Target, ribonuclease E inhibitor RraB from the Rhizobium/Agrobacterium group: MDDTFPDDEHGDVLRQMKEQGDDLSAPRDVDFSVVFPDEASAQSFIEIMKTHFDKIRYSKIETLEQPTWDVTATRFMIPSYREITQMEQLLGNAAAEFGGENDGWGCFSVIK

Starting binder, a nanobody (VHH) of 112 residues: EVQLVESGGGLVQAGGSLRLSCVASGINIENNFLAWYRQPPGNERDWVATIFDEITAAADSVKGRFTVSRDNAKNTLYLQMNSLEPEDTATYYCWDLTNLIWGQGTLVTVSS

The predicted pose of the binder on its target:
């Protein structure tokens, strides 16, 4: 077991990346996803966030019950546990204010 | 106790200027995502400006007239409002999105 990461959801992901050979000290584009029940809510979130991320995009996702709007905000960063958890908290707080919620994060691997 | 306290509101003639302050206590705002919102009488709360990672953004309606800034030594967020118009009349709130804390608001009245 890699003792450098907490035993939680985000720590487990980072531990798995390191075990697969990822150079976690290398910065890369990290995508953070949030979902909203309507387009107006997603647009309000994007308005206050867009200048602060390298890019933001959104799309309508059709579901069996009702559509959702998936917003992805991208930031070039080192994917440390601290930075990932702080960003997830920030985006979760912002999303909740507009009726949305976190929908995970991800990035491409960087193999030395 | 964690709180945000706005001040600097008041009555000003159109074309005038005001500077609003938001003093934080019980938290350090240095790296936080901070915002100003305003609520015009009888209307919903509207986004005004944000600051995060020394990058600022402002709503189109106030762009070029309002400037957000932060003084980390004083743990204070500012909103410099120039060229005020009657449509700027509102209660102004500061918001620490990182900690999900709102201030109590300060009233700005712009007379023609």
């Amino acid at each position: 077991m890699d003792d450098t990461f907490p035993d939680d959801e985000h720590g487990d992901v980072l531990r798995q990346m390191k075990e697969q050979g990822d150079d976690l000290s290398a910065p890369r584009d990290v995508d953070f996803s949030v979902v909203f029940p309507d387009e107006a809510s997603a647009q309000s979130f994007i308005e206050i966030m867009k200048t602060h991320f390298d890019k933001i995009r959104y799309s309508k996702i059709e579901t069996l019950e009702q559509p959702t709007w998936d917003v992805t905000a991208t930031r070039f960063m080192i994917p440390s546990y601290r930075e990932i958890t702080q960003m997830e908290q920030l985006l979760g707080n912002a999303a909740a204010e507009f009726g949305g919620e976190n929908d995970g994060w991800g990035c491409f691997s960087v193999i030395k | 106790e964690v709180q945000l306290v706005e001040s600097g509101g008041g009555l000003v003639q159109a074309g005038g200027s005001l500077r609003l302050s938001c003093v934080a206590s019980g938290i350090n705002i240095e790296n936080n995502f901070l915002a100003w919102y305003r609520q015009p009488p009888g209307n919903e709360r509207d986004w005004v400006a944000t600051i995060f990672d020394e990058i600022t953004a402002a709503a189109d309606s106030v762009k070029g007239r309002f400037t957000v800034s932060r003084d980390n030594a004083k743990n204070t967020l500012y909103l410099q409002m120039n060229s005020l118009e009657p449509e700027d009349t509102a209660t102004y709130y500061c918001w620490d999105l990182t900690n999900l804390i709102w201030g109590q608001g300060t009233l700005v009245t712009v007379s023609s």

The site is mostly helical, comprising target E47, I48, M49, T51 and H52, a second stretch with Q89, L90, N93, A94, E97 and F98, and R75 from a strand. Numbering is sequential along each chain and follows no antibody scheme. All structures and binding effects are model predictions, and experiments might show otherwise. Each variant is made from the best design so far, called the parent, and compared with it.

## Variant 1: F52L

Binder F52, in CDR2, packs against target H52 and L90. Following F52L, the binder is predicted to bind less tightly, and the parent is kept. The variant cannot be placed reliably on the target. Leucine is still hydrophobic, so the loss may reflect a need for a flat aromatic ring.

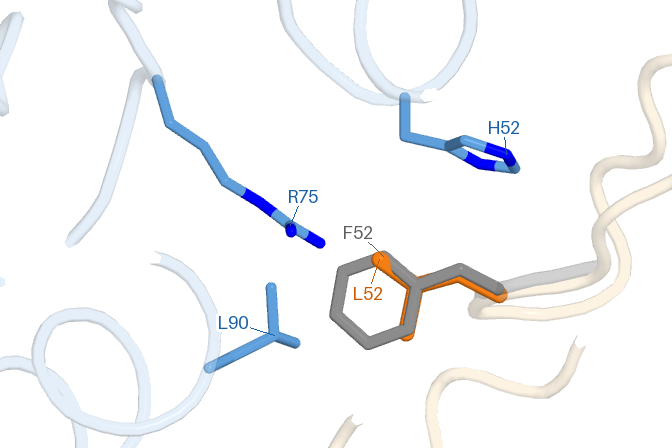
F52L near target H52, R75 and L90, with the old side chain gray, the new one orange and target residues blue. Only one of the repeated predictions is pictured each time, with dashes for its possible hydrogen bonds; the text follows the consensus of the predictions, so the two can differ.

## Variant 2: A57D

Binder A57, in CDR2, rests against target T51. When it is changed by A57D, predicted binding is enhanced, and this variant becomes the parent. D57 keeps the packing and adds a hydrogen bond to T51. A short carboxylate side chain plausibly makes a good partner for the threonine hydroxyl.

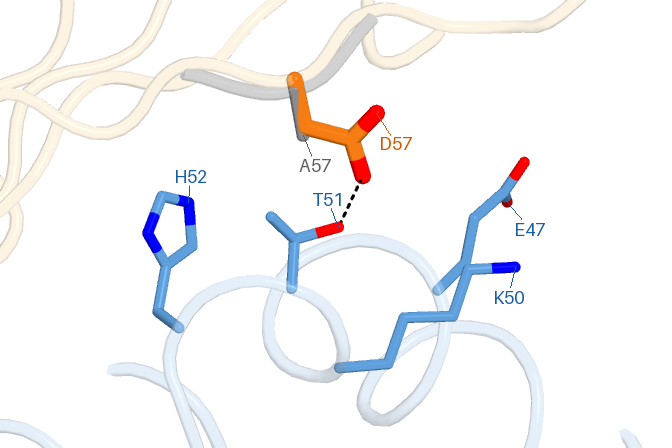
A57D with target E47, K50, T51 and H52.

## Variant 3: L97I+L100H

In CDR3, binder L97 packs on target L90, N93 and A94 and forms a backbone hydrogen bond to N93, while binder L100 lies against N93. The predicted effect of L97I+L100H is an improvement, and both mutations are carried forward.

I97 retains L90, A94 and the backbone bond but no longer packs on N93, and H100 still contacts N93. Elsewhere, binder W95 gains target A94, and framework W102 now packs on and hydrogen bonds to target E97. The loop may sit better along the helix, though neither mutation can be credited alone.

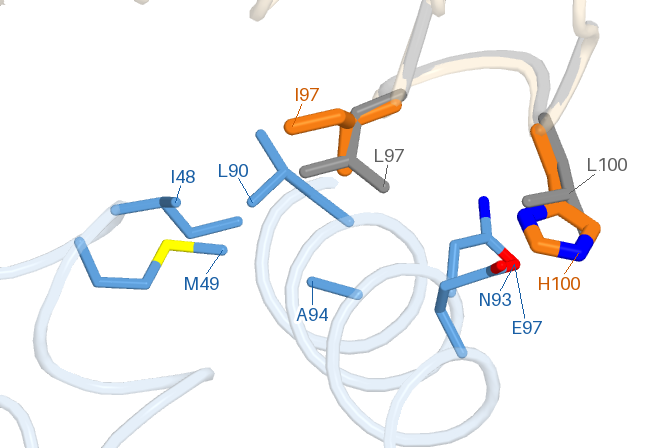
L97I+L100H with target I48, M49, L90, N93, A94 and E97.

## Variant 4: I97T

Binder I97 lies on target L90 and A94, its backbone bonded to N93. Put simply, I97T makes the modelled binding far weaker, and it is dropped. No dependable binding arrangement emerges. Threonine is branched like isoleucine but smaller and polar, which probably suits this nonpolar patch poorly.

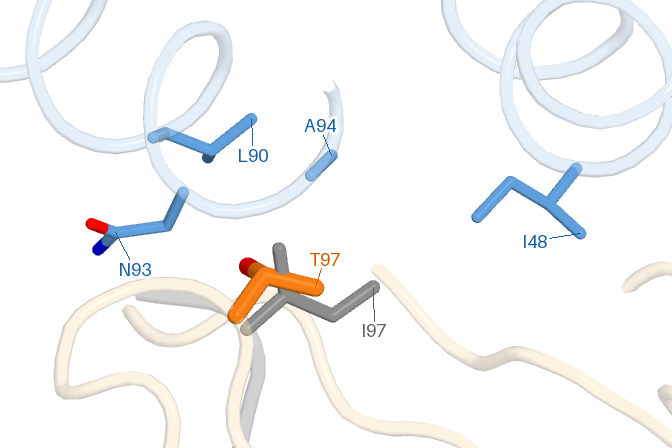
I97T, overlaid on the parent's pose, with target I48, L90, N93 and A94.

## Variant 5: F52E+I55S

In the parent, binder F52 and I55 both pack on target H52, and F52 also reaches L90. Against that parent, F52E+I55S is predicted to bind much more weakly and is not kept. Its position on the target is uncertain. Two hydrophobic contacts are replaced at once, and a charge beside L90 is probably costly, but the separate effects are unknown.

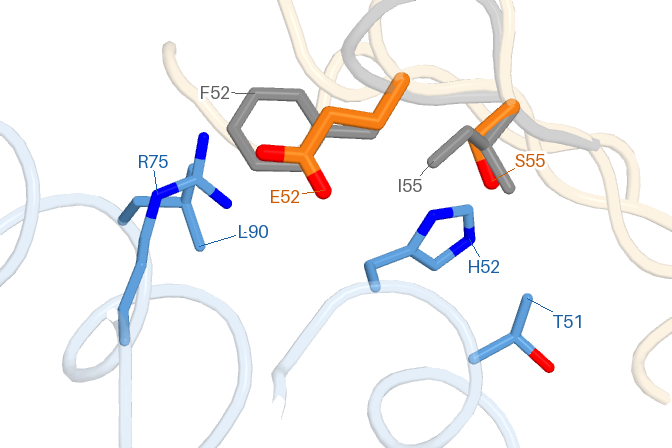
F52E+I55S, overlaid on the parent's pose, with target T51, H52, R75 and L90.

## Variant 6: D57T

Binder D57 packs against target T51 and hydrogen bonds to it. With D57T, predicted binding goes down sharply, so aspartate stays. T57 makes the same kinds of contact with T51, which leaves the drop unexplained by contacts. A hydrogen bond alone seems insufficient, and aspartate's charge or shape may matter.

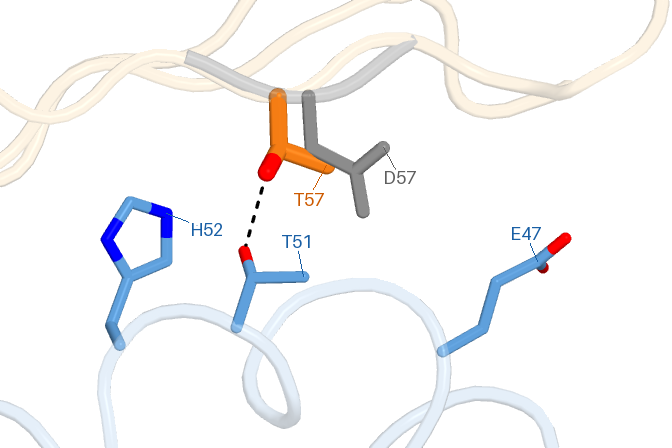
D57T with target E47, T51 and H52.

## Variant 7: F33Y+I97F

Binder F33, in CDR1, packs on target M49, H52 and L90, and binder I97 meets L90 and A94. Following F33Y+I97F, the binder is expected to bind far less tightly, and neither mutation is retained. The model settles on no clear complex. Both side chains grow next to L90, so crowding at either position is a possible cause.

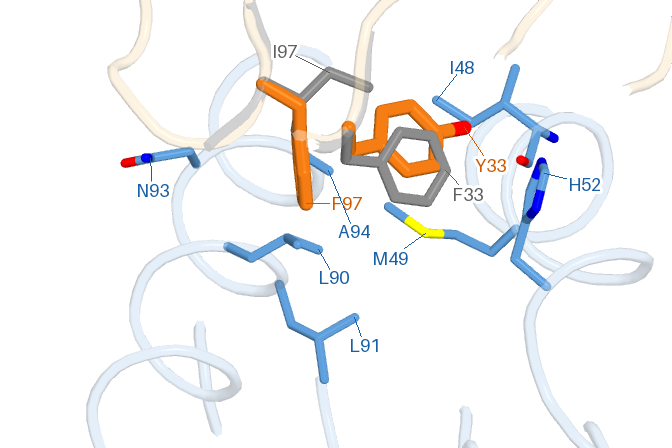
F33Y+I97F, overlaid on the parent's pose, with target I48, M49, H52, L90, L91, N93 and A94.

## Variant 8: I51L+F52Y

Binder I51 only grazes target H52, whereas binder F52 packs on H52 and L90. The change I51L+F52Y has essentially no net effect on predicted binding, and the parent stands. L51 remains peripheral, and Y52 keeps H52 but loses L90. Together with variant 1, this suggests that an aromatic ring against the histidine is the important feature.

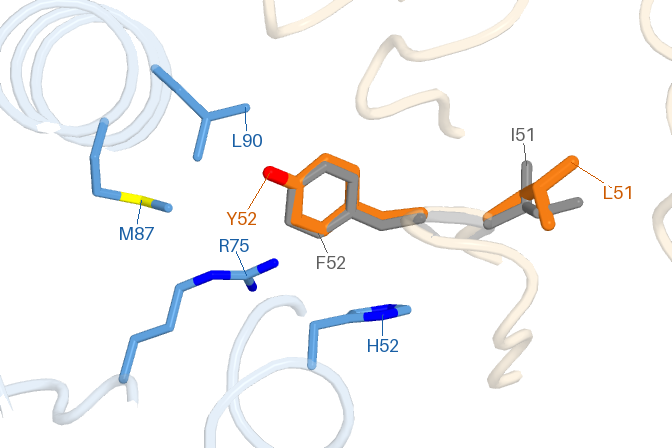
I51L+F52Y with target H52, R75, M87 and L90.

## Variant 9: F52L+T98H

Binder F52 contacts target H52 and L90, and binder T98, in CDR3, makes a backbone hydrogen bond to target N93. The computed effect of F52L+T98H on binding is a large reduction, and the pair is discarded. L52 packs on H52 but not L90, while H98 keeps the backbone bond and picks up L90. That new contact apparently cannot replace the ring at 52, although histidine may carry a cost of its own.

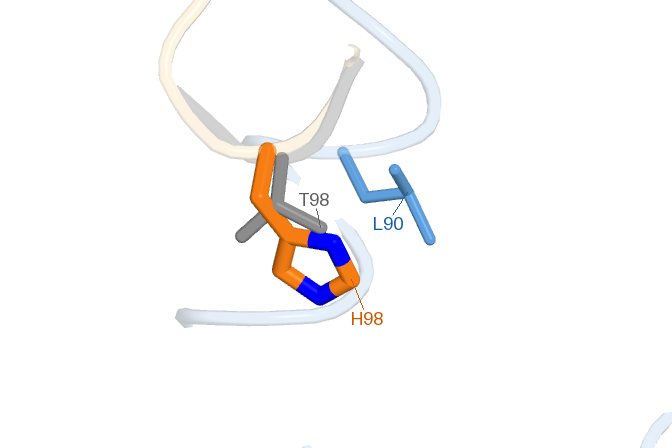
T98H with target L90.

## Variant 10: F33Y+D57E

Binder F33 sits against target M49, H52 and L90, and binder D57 bonds to target T51. F33Y+D57E makes the binder stick far less tightly in the prediction, so the parent is unchanged. No trustworthy pose is obtained. The added hydroxyl may be unwelcome in largely nonpolar surroundings, or the longer glutamate may misplace its carboxylate.

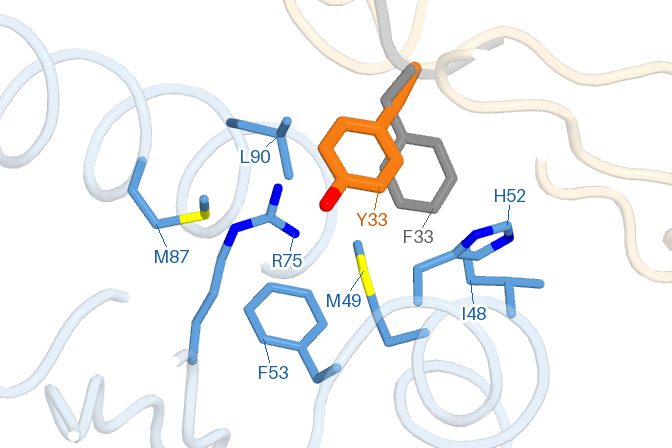
F33Y, overlaid on the parent's pose, with target I48, M49, H52, F53, R75, M87 and L90.

## Variant 11: F33W+D57L

These mutations again replace binder F33, which touches target M49, H52 and L90, and binder D57, the partner of target T51. Relative to the parent, F33W+D57L is modelled as binding much more weakly and is set aside. Its docking is unresolved. Tryptophan may be too bulky, and leucine has no side-chain group to hydrogen bond with T51. Either could account for the result.

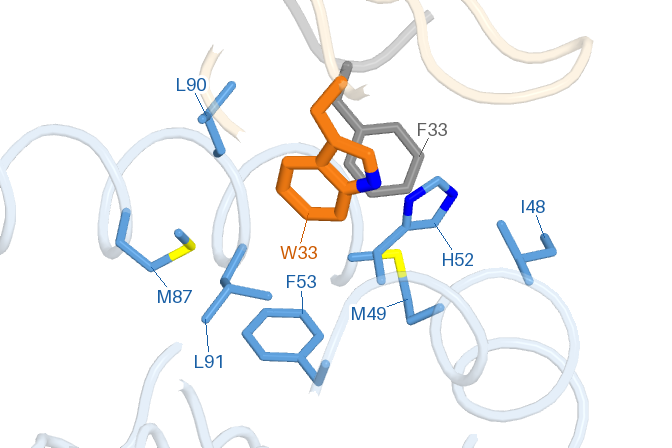
F33W with target I48, M49, H52, F53, M87, L90 and L91.

## Variant 12: D57E+N99K

Binder D57 hydrogen bonds to target T51, while binder N99, in CDR3, only brushes target N93. With D57E+N99K, expected binding falls steeply, and neither mutation is kept. The complex is again poorly defined. D57E is shared with variant 10, which hints that charge is not enough without the right length, but it is never tested alone.

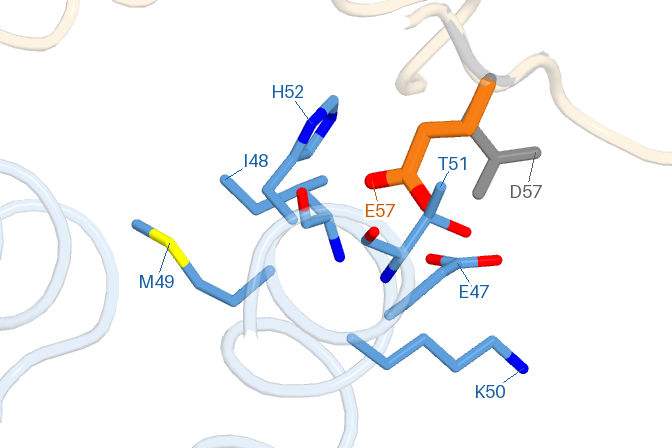
D57E, overlaid on the parent's pose, with target E47, I48, M49, K50, T51 and H52.

## Variant 13: D53E+H100A

Binder D53, in CDR2, forms a salt bridge with target R75, and binder H100 packs on target N93. Following D53E+H100A, the binder is predicted to bind more tightly, and this variant is the new parent. E53 keeps the salt bridge and A100 still touches N93, so the contacts do not explain the gain. Glutamate may reach the arginine more comfortably, and a large side chain appears unnecessary at 100.

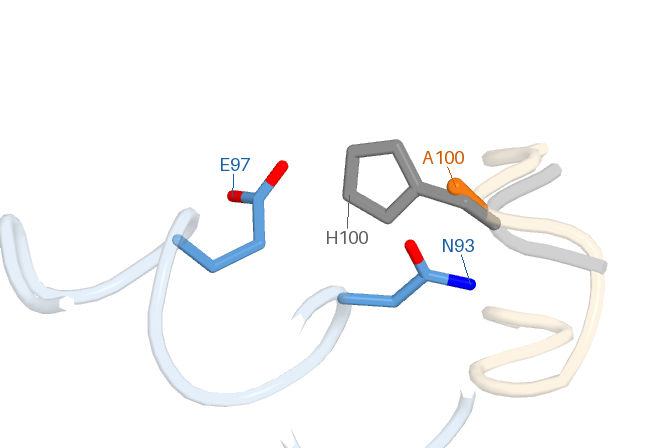
H100A with target N93 and E97.

## Variant 14: T56Y+I97S

Binder T56, in CDR2, has marginal contact with target T51, whereas binder I97 packs on target L90 and A94. The change T56Y+I97S severely impairs predicted binding and is not adopted. The binder has no well-supported placement. As in variant 4, a small polar residue at 97 probably leaves the nonpolar patch uncovered, though tyrosine may also contribute.

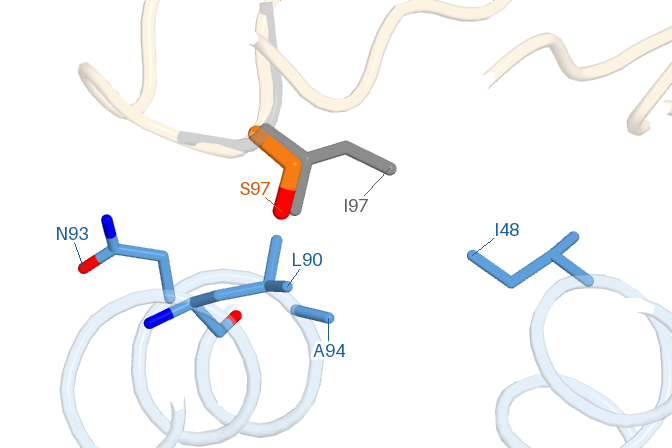
I97S, overlaid on the parent's pose, with target I48, L90, N93 and A94.

## Variant 15: F52G+I55L

Binder F52 and I55 both lie against target H52, with F52 extending to L90. The effect of F52G+I55L is a large reduction in computed binding, so the parent remains.

G52 scarcely reaches H52, and L55 only skims T51 and H52. Binder T50 also loses its hydrogen bond to target H52 and its packing on target I48. Removing the ring likely loosens the surrounding CDR2 contacts, although I55L may share the blame.

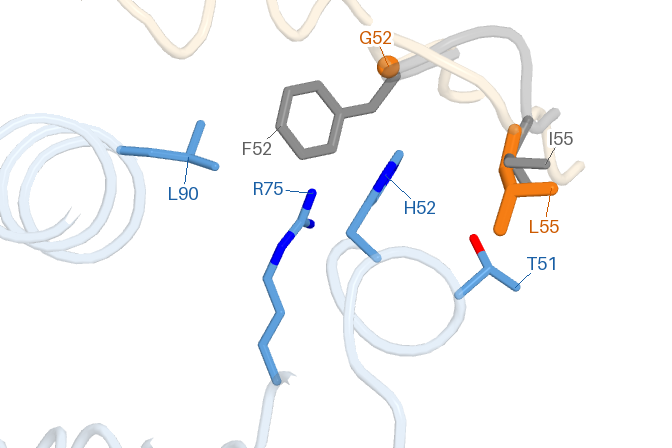
F52G+I55L with target T51, H52, R75 and L90.

## Variant 16: E53Y+D57S

Binder E53 pairs with target R75, and binder D57 bonds to target T51. E53Y+D57S makes the binder stick less tightly in the model, and both acids are retained. Y53 loses the salt bridge and makes only glancing contact with target R75 and E83. S57 still packs on and hydrogen bonds to T51, and binder F52 gains target M87. The lost ion pair is a likely cause, but variant 6 suggests that replacing D57 could also hurt.

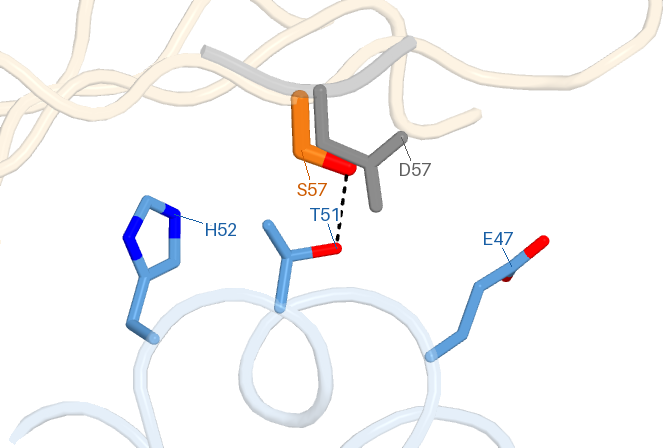
D57S with target E47, T51 and H52.

## Variant 17: F33M

Binder F33 packs on target M49, H52 and L90. The F33M variant and the parent are predicted to bind about equally, and the parent is kept. M33 touches the same residues, and binder F52 gains target M87. A flexible hydrophobic chain can apparently fill this space, so aromaticity seems dispensable here.

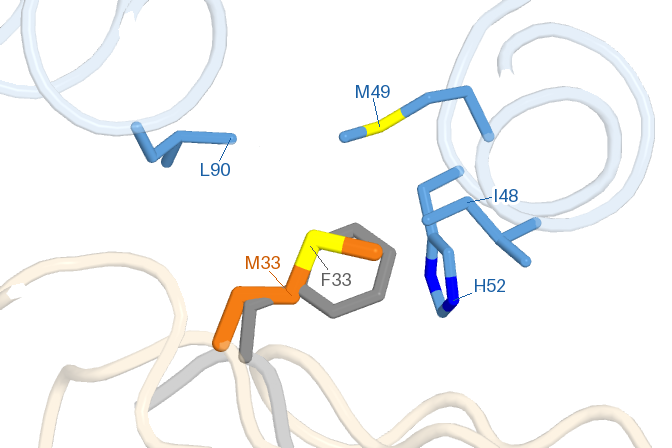
F33M with target I48, M49, H52 and L90.

## Final design and target preferences

The best design is variant 13, which differs from the start by D53E+A57D+L97I+L100A. It is predicted to bind far better than the starting nanobody, with a confidently modelled interface.

Final sequence: EVQLVESGGGLVQAGGSLRLSCVASGINIENNFLAWYRQPPGNERDWVATIFEEITDAADSVKGRFTVSRDNAKNTLYLQMNSLEPEDTATYYCWDITNAIWGQGTLVTVSS

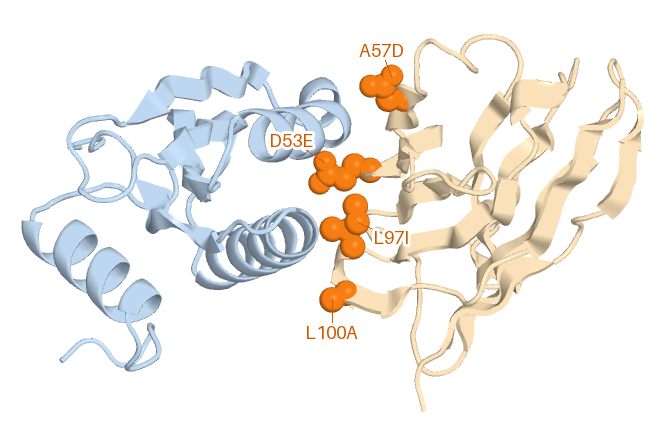
The final complex, with the target pale blue, the binder pale orange and side chains that differ from the start as orange spheres.

The predictions favor hydrophobic packing around target H52 and L90. Binder position 52 prefers an aromatic ring, phenylalanine or apparently tyrosine. Position 33 accepts phenylalanine or methionine, and position 97 suits an aliphatic residue, isoleucine in the best design, against target L90 and A94. Binder T50 and I55 also engage target H52, and framework W47 covers target E47 and I48.

Around this core, the models favor aspartate at binder 57 for target T51 and an acid at 53 for target R75. The backbones of binder 97 and 98 bond to target N93, alanine suffices at 100, and binder W95 and W102 meet target E97.

The predictions argue against nonaromatic residues at 52, small polar residues at 97, and replacing D57, even with a residue that keeps its hydrogen bond. They also caution against larger rings at 33 or 97 and against removing the charge at 53, although that evidence comes only from paired mutations.